Shaping a nanobody against a protein adenylyltransferase

The target is a protein adenylyltransferase, or possibly one domain of it: MEDLKKIIVPVLRRYGVRRAAVFGSFARGEAREDSDLDIIVEFEEGRSLLDLAGLKVELEDVLGRRVDVVTYGSLHPLLRERVLKEEKRIL

The starting binder is a nanobody of 121 residues: EVQLVESGGGLVQPGGSLRLSCAASGSLSSNYEEAWYRQAPGKGRELVAGITNGGSTEYADSVKGRFTISRDNAKNTLYLQMNSLRPEDTAVYYCAFIFLESFYGPLIIYWGQGTLVTVSS

This is the structural model for those sequences.
Amino acid sequence: MEDLKKIIVPVLRRYGVRRAAVFGSFARGEAREDSDLDIIVEFEEGRSLLDLAGLKVELEDVLGRRVDVVTYGSLHPLLRERVLKEEKRIL
Amino acid sequence: EVQLVESGGGLVQPGGSLRLSCAASGSLSSNYEEAWYRQAPGKGRELVAGITNGGSTEYADSVKGRFTISRDNAKNTLYLQMNSLRPEDTAVYYCAFIFLESFYGPLIIYWGQGTLVTVSS
């Protein structure tokens, strides 16, 4: 987790992310070599889907694995409570 | 599903111009943003230019004033006009369609297969 944060946090700050957490298999300690990284972010105002895409692309490049990026506003209602309880803050 | 096909790449001298096209086909949601990315050998993909859902354009600092992104809604085609080309613009150029699946869920990016641009004297 700390090694992951050292790689991810600088990228998040360059994209104007003010809050971020990991959820899913990485948050539960169940991640495998081929597991996607699930990350939920809150941007500063004025950010677009282009910014979110840039973040996803750059995170995948530096981590060498697939990254699913979600915003707090795009979190599915059926999953909201579970994700918010299991999330592990990184920024 | 969306299929994206880039064209218009090639070999060009420094200072020259090229126009890239990206033809989109397949079924699309109505809420997407469009972009051109590029990838030079040994580097990650970087955003070159994009059009937001609201119609605003964005450009990488390295291409501002030289490149123009546009779209033709009737042809469902995205363009990148590249002027004053430099050797450092050499890369494979990819078009990308970007959207959130439905109202919820992670970001989805559809990529084309890429078109090579080589700027060499």

The site centers on a target helix running from Leu49 to Asp61, preceded by Ser48. Nearby lie a strand, Asp68 to Thr71, and a stretch from Ser74 to Leu79. The binder covers the helix with its three variable loops (CDR1, CDR2 and CDR3) and its framework, while CDR3 also reaches the strand and the stretch beyond. Residues are numbered sequentially along each chain, not by an antibody scheme.

All structures and outcomes here are computed predictions, plausible but untested by experiment. Each mutant is built on the current lead, initially the starting binder, and compared with it.

In the binder, Glu33 of CDR1 touches the target's Leu49 and Leu50 and hydrogen-bonds to their backbone, while Pro106 of CDR3 rests on the target's Asp68 and Val70. What happens on changing glutamate 33 to tyrosine and proline 106 to alanine?

Result: Predicted affinity decreases. Tyr33 lies against the target's Ser48, Leu49 and Leu50 without the hydrogen bonds, Ala106 only grazes the strand, and the binder's Gly105 loses its backbone bond to the target's Ser74. Either substitution could be responsible.

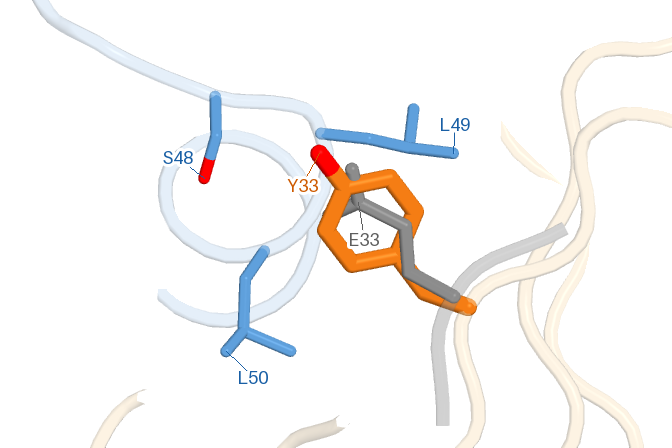
Glutamate 33 to tyrosine beside target Ser48, Leu49 and Leu50, with the old side chain gray, the new one orange and target residues blue. These views use one predicted model apiece and draw its polar contacts as dashes; a bond that most other predictions lack is treated as absent in the text.

The binder's Gly50, in CDR2, just brushes the target's Leu50. How does glycine 50 to arginine fare?

Result: The mutant is predicted to bind worse. Arg50 contacts the target's Leu50, but the binder loses the hydrogen bonds from Glu33 to target Leu49 and from Gly105 to target Ser74. The added bulk may nudge the partners out of alignment.

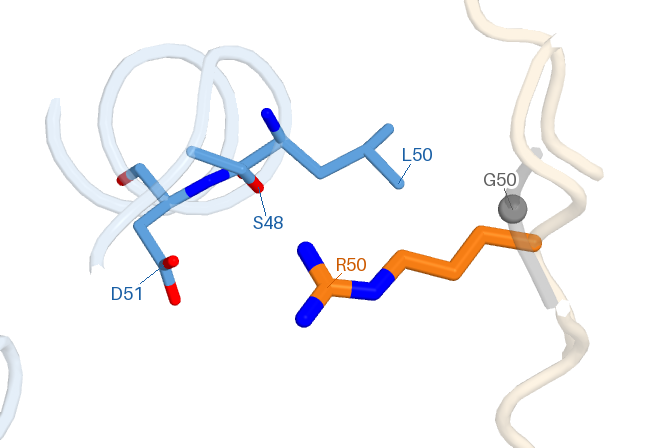
Glycine 50 to arginine near target Ser48, Leu50 and Asp51.

In CDR3, Gly105 bonds backbone to backbone with the target's Ser74, and Ile109 lies on the target's Ala53 and Lys56. What follows from glycine 105 to tyrosine with isoleucine 109 to glutamine?

Result: Predicted binding is greatly reduced, and no reliable complex emerges. Restricting a flexible turn or making a hydrophobic contact polar could each be costly.

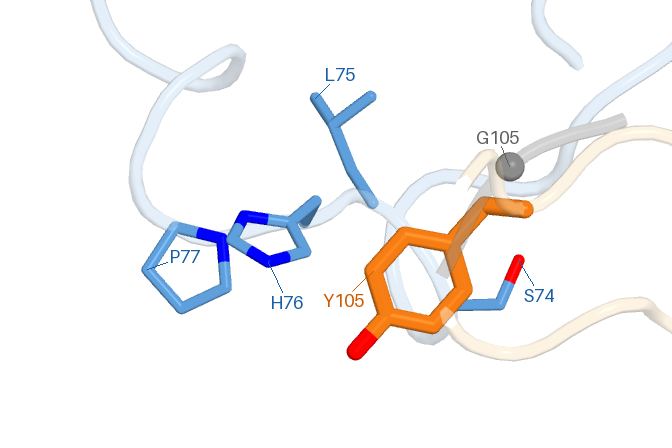
Glycine 105 to tyrosine near target Ser74, Leu75, His76 and Pro77.

Return to the binder's Gly50, at the edge of the target's Leu50. What does glycine 50 to threonine do?

Result: The substitution is computed to be unfavorable. Thr50 meets the target's Leu50, but the binder's Glu33 no longer bonds to the backbone of target Leu49 or Leu50. Since arginine also disturbs Glu33, even a modest side chain here seems to crowd that anchor.

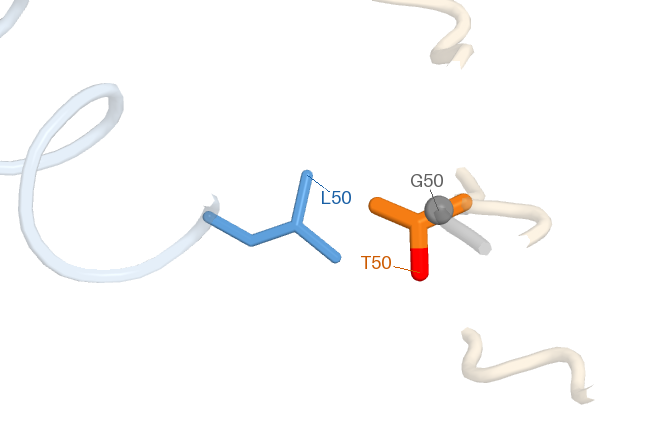
Glycine 50 to threonine beside target Leu50.

The binder's Leu107, in CDR3, sits against the target's Leu52, Ala53 and Lys56 and forms a backbone hydrogen bond with target Val69. What is the effect of leucine 107 to glycine?

Result: Predicted affinity increases, and this mutant becomes the current lead. Gly107 gives up the side-chain contacts but keeps the bond to Val69, and the binder's Glu33 gains a hydrogen bond to the target's Ser48. Removing the leucine may let the loop settle more comfortably between helix and strand.

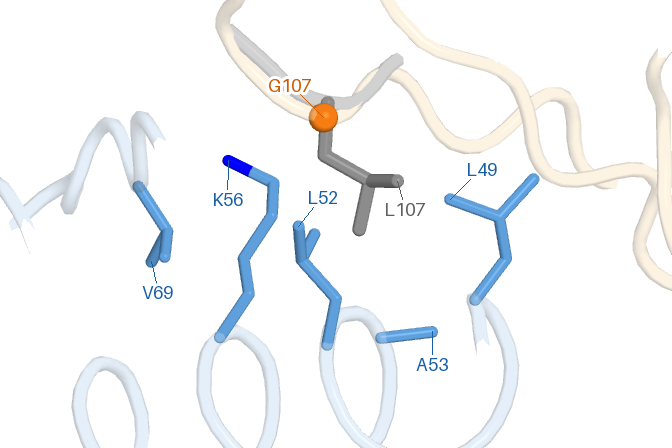
Leucine 107 to glycine among target Leu49, Leu52, Ala53, Lys56 and Val69.

In the current lead, Gly50 still skims the target's Leu50, and Tyr104 of CDR3 leans on the target's Leu79. How do glycine 50 to leucine and tyrosine 104 to arginine work together?

Result: The pair is computed to be strongly unfavorable, leaving the binder's placement uncertain. Crowding at position 50 would fit the earlier mutants, though putting a charge beside a target leucine may also contribute.

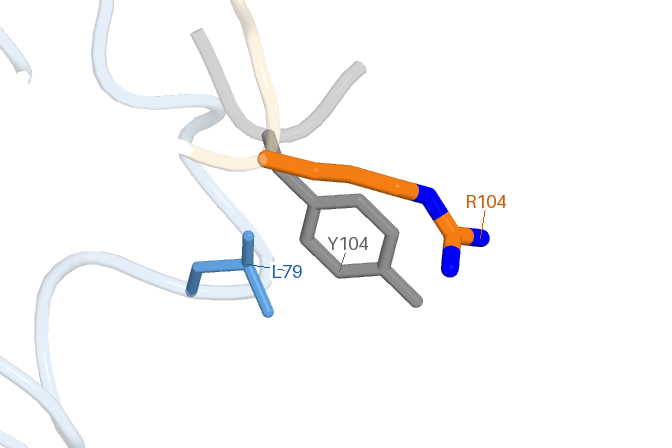
Tyrosine 104 to arginine near target Leu79, laid onto the earlier design's pose.

The binder's Tyr32, in CDR1, makes only glancing contact with the target's Leu49, as Gly50 does with target Leu50. What about tyrosine 32 to phenylalanine with glycine 50 to arginine?

Result: This mutant is predicted to bind far worse and has no dependable pose. Arg50 is already unfavorable alone in the starting binder, making it a suspect, but the lost hydroxyl at position 32 cannot be cleared.

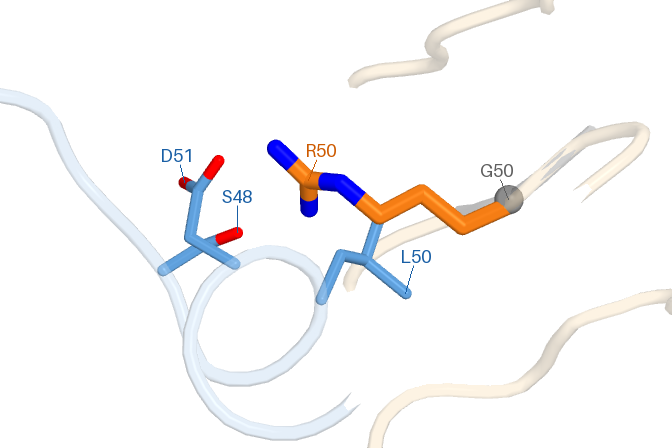
Glycine 50 to arginine near target Ser48, Leu50 and Asp51, laid onto the earlier design's pose.

The binder's Tyr32 grazes target Leu49, its Leu100 presses on that same residue, Pro106 covers target Asp68 and Val70, and Ile109 covers target Ala53 and Lys56. What comes of tyrosine 32 to valine, leucine 100 to proline, proline 106 to tyrosine and isoleucine 109 to alanine?

Result: Predicted affinity decreases sharply, with no credible docking. Moving a proline within CDR3 may reshape the loop, and alanine offers less hydrophobic surface, but the effects cannot be separated.

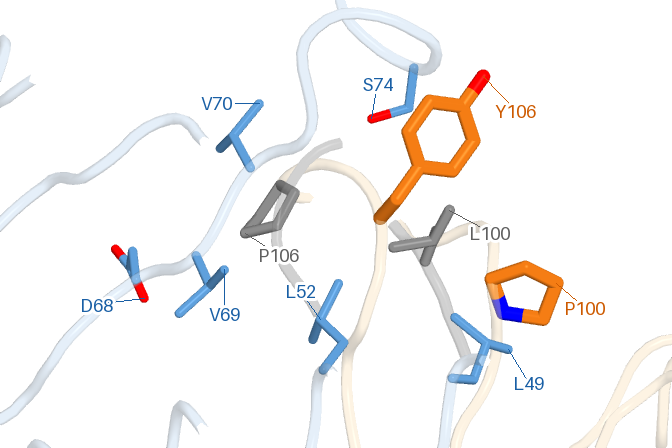
Proline 106 to tyrosine and leucine 100 to proline near target Leu49, Leu52, Asp68, Val69, Val70 and Ser74, laid onto the earlier design's pose.

Consider the binder's Leu100 alone, resting on the target's Leu49. How does leucine 100 to methionine compare?

Result: Predicted binding is essentially unchanged, so the current lead stays. Met100 keeps the contact with Leu49 and also reaches the target's Leu52. A flexible hydrophobic side chain of similar size apparently does the same job.

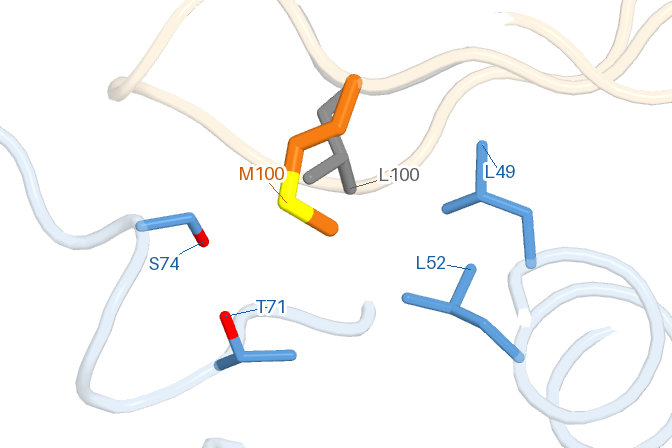
Leucine 100 to methionine near target Leu49, Leu52, Thr71 and Ser74.

The binder's Glu33 hydrogen-bonds to target Ser48 and the backbone of Leu49 and Leu50. Its neighbors Tyr32 and Ala35 lightly touch those respective leucines, and its Phe103 contacts target His76 and Leu78. What happens with tyrosine 32 to arginine, glutamate 33 to valine, alanine 35 to valine and phenylalanine 103 to tyrosine?

Result: Predicted binding is much reduced, and the binder shifts position. Val33 touches target Leu49 and Ala53, Tyr103 touches target His76 and Leu79, and Arg32 and Val35 make no lasting contact. The binder's Glu101 also ends up near the target's like-charged Asp68. Losing the hydrogen bonds at position 33 is one plausible cause among several.

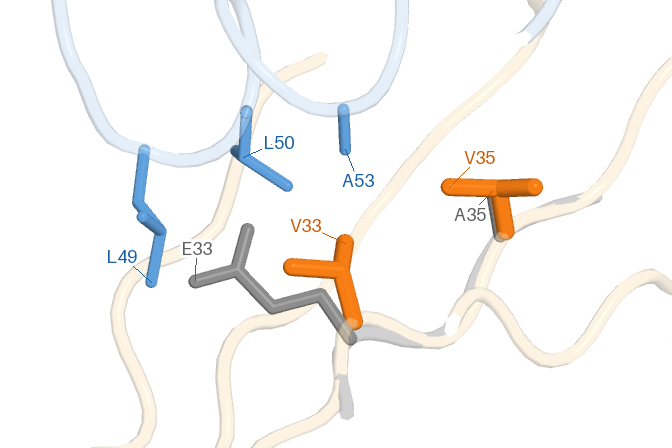
Glutamate 33 to valine and alanine 35 to valine near target Leu49, Leu50 and Ala53, with the old binder laid onto the new pose.

The binder's Leu100 and Tyr104 lie against the target's Leu49 and Leu79, respectively. Where do leucine 100 to tyrosine and tyrosine 104 to phenylalanine lead?

Result: The combination is computed to be highly unfavorable, and the modelled complex is unreliable. A rigid ring may not fit where leucine and methionine do, although the hydroxyl removed at position 104 could matter too.

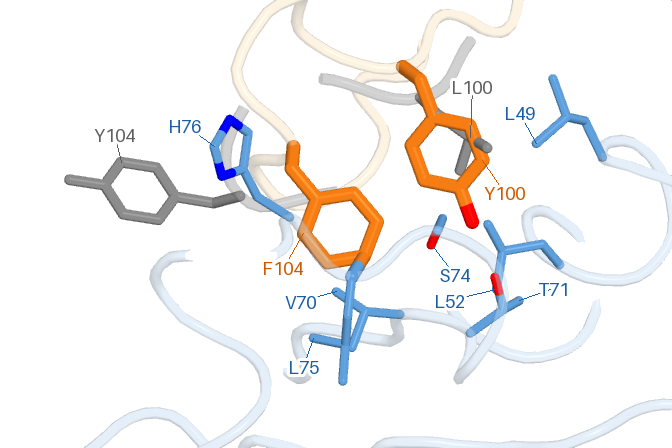
Tyrosine 104 to phenylalanine and leucine 100 to tyrosine near target Leu49, Leu52, Val70, Leu75 and His76.

The binder's Leu28, in CDR1, has no regular contact with the target, while Glu58 of CDR2 touches target Leu50 and sits near the like-charged Asp51. What do leucine 28 to isoleucine and glutamate 58 to arginine bring?

Result: The mutant is predicted to bind better, and both substitutions pass into the current lead. Arg58 keeps the Leu50 contact and forms a salt bridge with Asp51, probably turning repulsion into attraction. Ile28 remains off the interface. In the framework, Arg45 gains a hydrogen bond with target Asp61, while Tyr37 loses one with target Gly54.

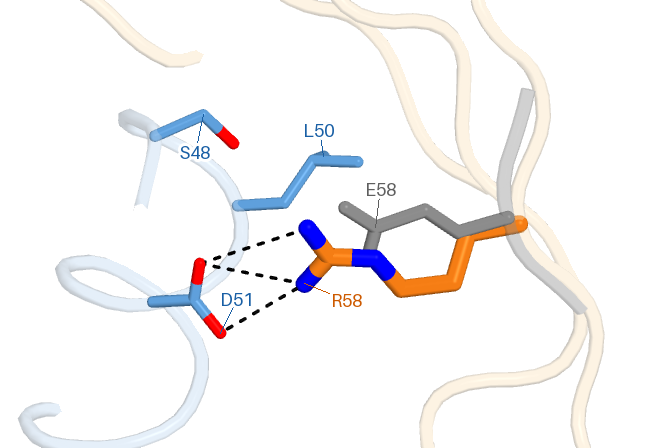
Glutamate 58 to arginine beside target Ser48, Leu50 and Asp51.

The binder's Arg58 now engages the target's Leu50 and Asp51. What does arginine 58 to glutamate do, with Ile28 kept?

Result: Predicted affinity decreases. Glu58 again faces the negative Asp51 and no longer lies on Leu50, and the bond from binder Arg45 to target Asp61 disappears. This reversal isolates position 58 and supports crediting arginine for the preceding gain.

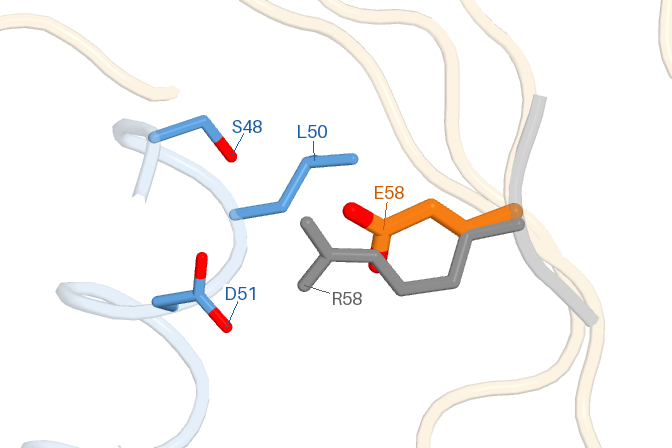
Arginine 58 to glutamate beside target Ser48, Leu50 and Asp51.

In the current lead, Glu33 bonds to target Ser48, Leu49 and Leu50, and Tyr104 now rests on target His76. How do glutamate 33 to isoleucine and tyrosine 104 to arginine fare?

Result: Predicted binding is severely reduced, with no trustworthy arrangement of the two proteins. An isoleucine side chain cannot accept hydrogen bonds, which may explain it, but Arg104 appears in an earlier large loss as well.

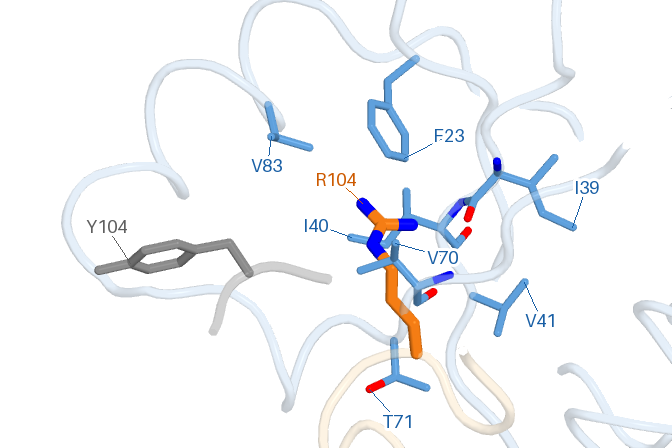
Tyrosine 104 to arginine, laid onto the earlier design's pose, with target residues including Phe23, Val41, Val70 and Thr71.

The binder's Thr52 skims target Ser48 and Leu50, Tyr104 touches target His76, Pro106 covers target Asp68 and Val70, and Gly107 bonds to target Val69. What results from threonine 52 to serine, tyrosine 104 to leucine, proline 106 to leucine and glycine 107 to arginine?

Result: The mutant is predicted to bind much worse, and its pose is unresolved. Arginine restores bulk where removing leucine helps, though any of the substitutions may share the blame.

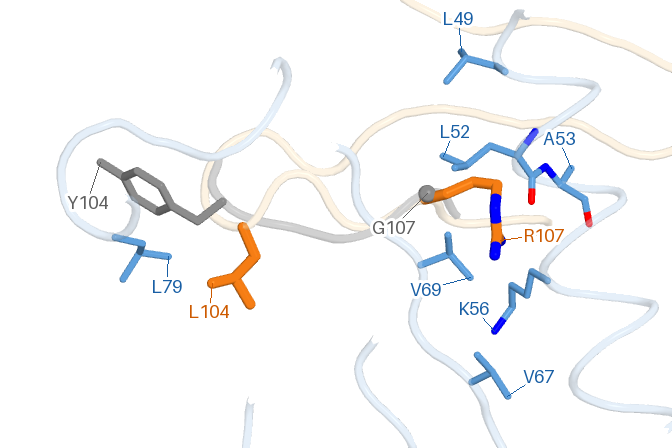
Glycine 107 to arginine and tyrosine 104 to leucine near target Leu49, Leu52, Ala53, Lys56, Val69 and Leu79.

The binder's Glu33 holds target Ser48, Leu49 and Leu50, Glu34 grazes target Leu50, Asn53 makes no steady contact, and Pro106 sits on target Asp68 and Val70. What about glutamate 33 to aspartate, glutamate 34 to serine, asparagine 53 to serine and proline 106 to lysine?

Result: The set is computed to be favorable and joins the current lead. Asp33 preserves the hydrogen bonds with a shorter side chain, and Lys106 gives up Val70 but forms a salt bridge with Asp68. Ser34 and Ser53 add no contacts, and the binder's Phe103 replaces Tyr104 against target His76. The salt bridge is an appealing explanation, but no mutant tests it alone.

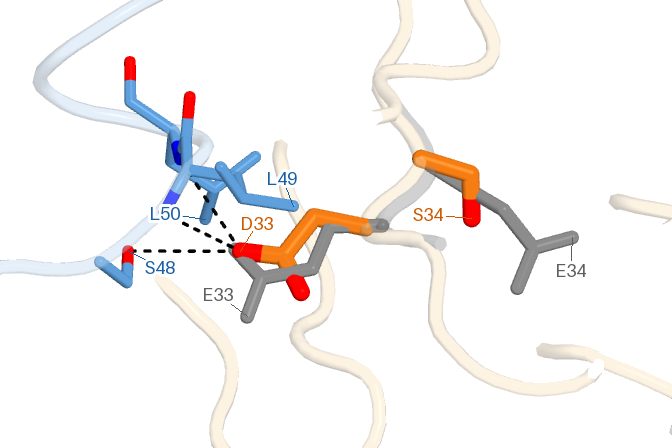
Glutamate 33 to aspartate and glutamate 34 to serine near target Ser48, Leu49 and Leu50.

The binder's Ser34 only brushes the target's Leu50. What is the effect of serine 34 to glycine?

Result: Predicted affinity stays about the same, and serine is retained. Gly34 makes the same faint contact, suggesting that the serine side chain contributes little.

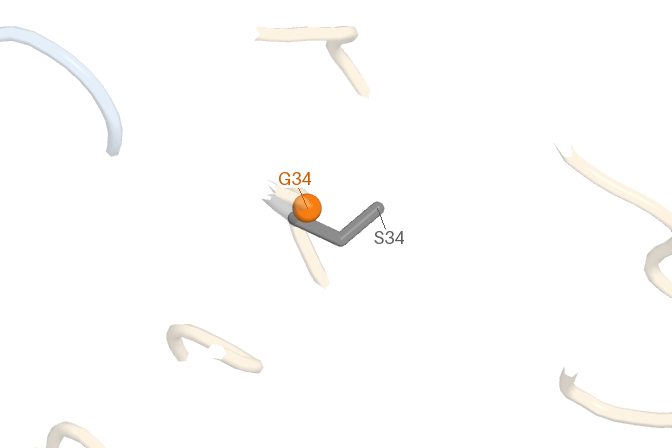
Serine 34 to glycine, with no target residue close enough to be drawn.

The best design overall carries Ile28, Asp33, Ser34, Ser53, Arg58, Lys106 and Gly107. It is predicted to bind far better than the starting binder, through a confidently modelled interface.

Its sequence is: EVQLVESGGGLVQPGGSLRLSCAASGSISSNYDSAWYRQAPGKGRELVAGITSGGSTRYADSVKGRFTISRDNAKNTLYLQMNSLRPEDTAVYYCAFIFLESFYGKGIIYWGQGTLVTVSS

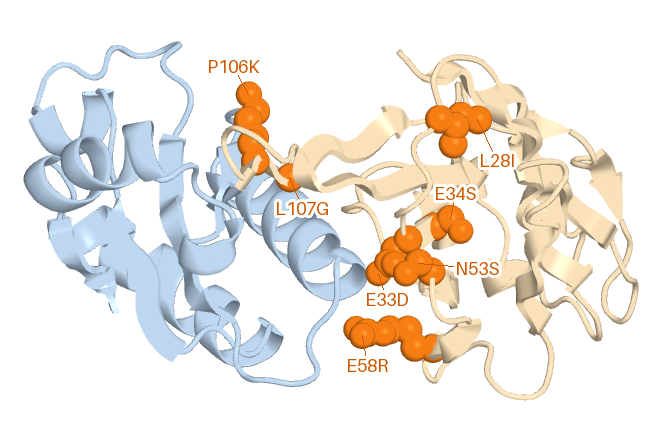
The whole final complex, with the target pale blue, the binder pale orange and side chains that differ from the start as orange spheres.

What does this target want from a binder? The predictions favor a carboxylate, aspartate or glutamate, at binder position 33 to bond with target Ser48 and the exposed backbone at the start of the helix. They favor positive charges opposite the target's acids: most clearly Arg58 facing Asp51, more tentatively Lys106 facing Asp68, and the original Arg45 facing Glu60 and Asp61. At binder position 107 they favor glycine, which bonds to the target's strand through its backbone alone.

The remaining modelled interface is largely hydrophobic. Binder Ile98, Ile109 and leucine or methionine at 100 cover target Leu49, Ala53 and Lys56, while binder Thr52 touches target Leu50. The framework's Tyr37 and Trp111 cover target Val57, and binder Phe103 and Tyr104 meet target His76 and Leu79.

The predictions argue against enlarging binder Gly50, placing an acid at 58 or restoring bulk at 107. Removing the acid at 33 or replacing Tyr104 also looks risky, though both are seen only alongside other substitutions. Added contact does not appear to pay when it disturbs the hydrogen bonds at the start of the target's helix.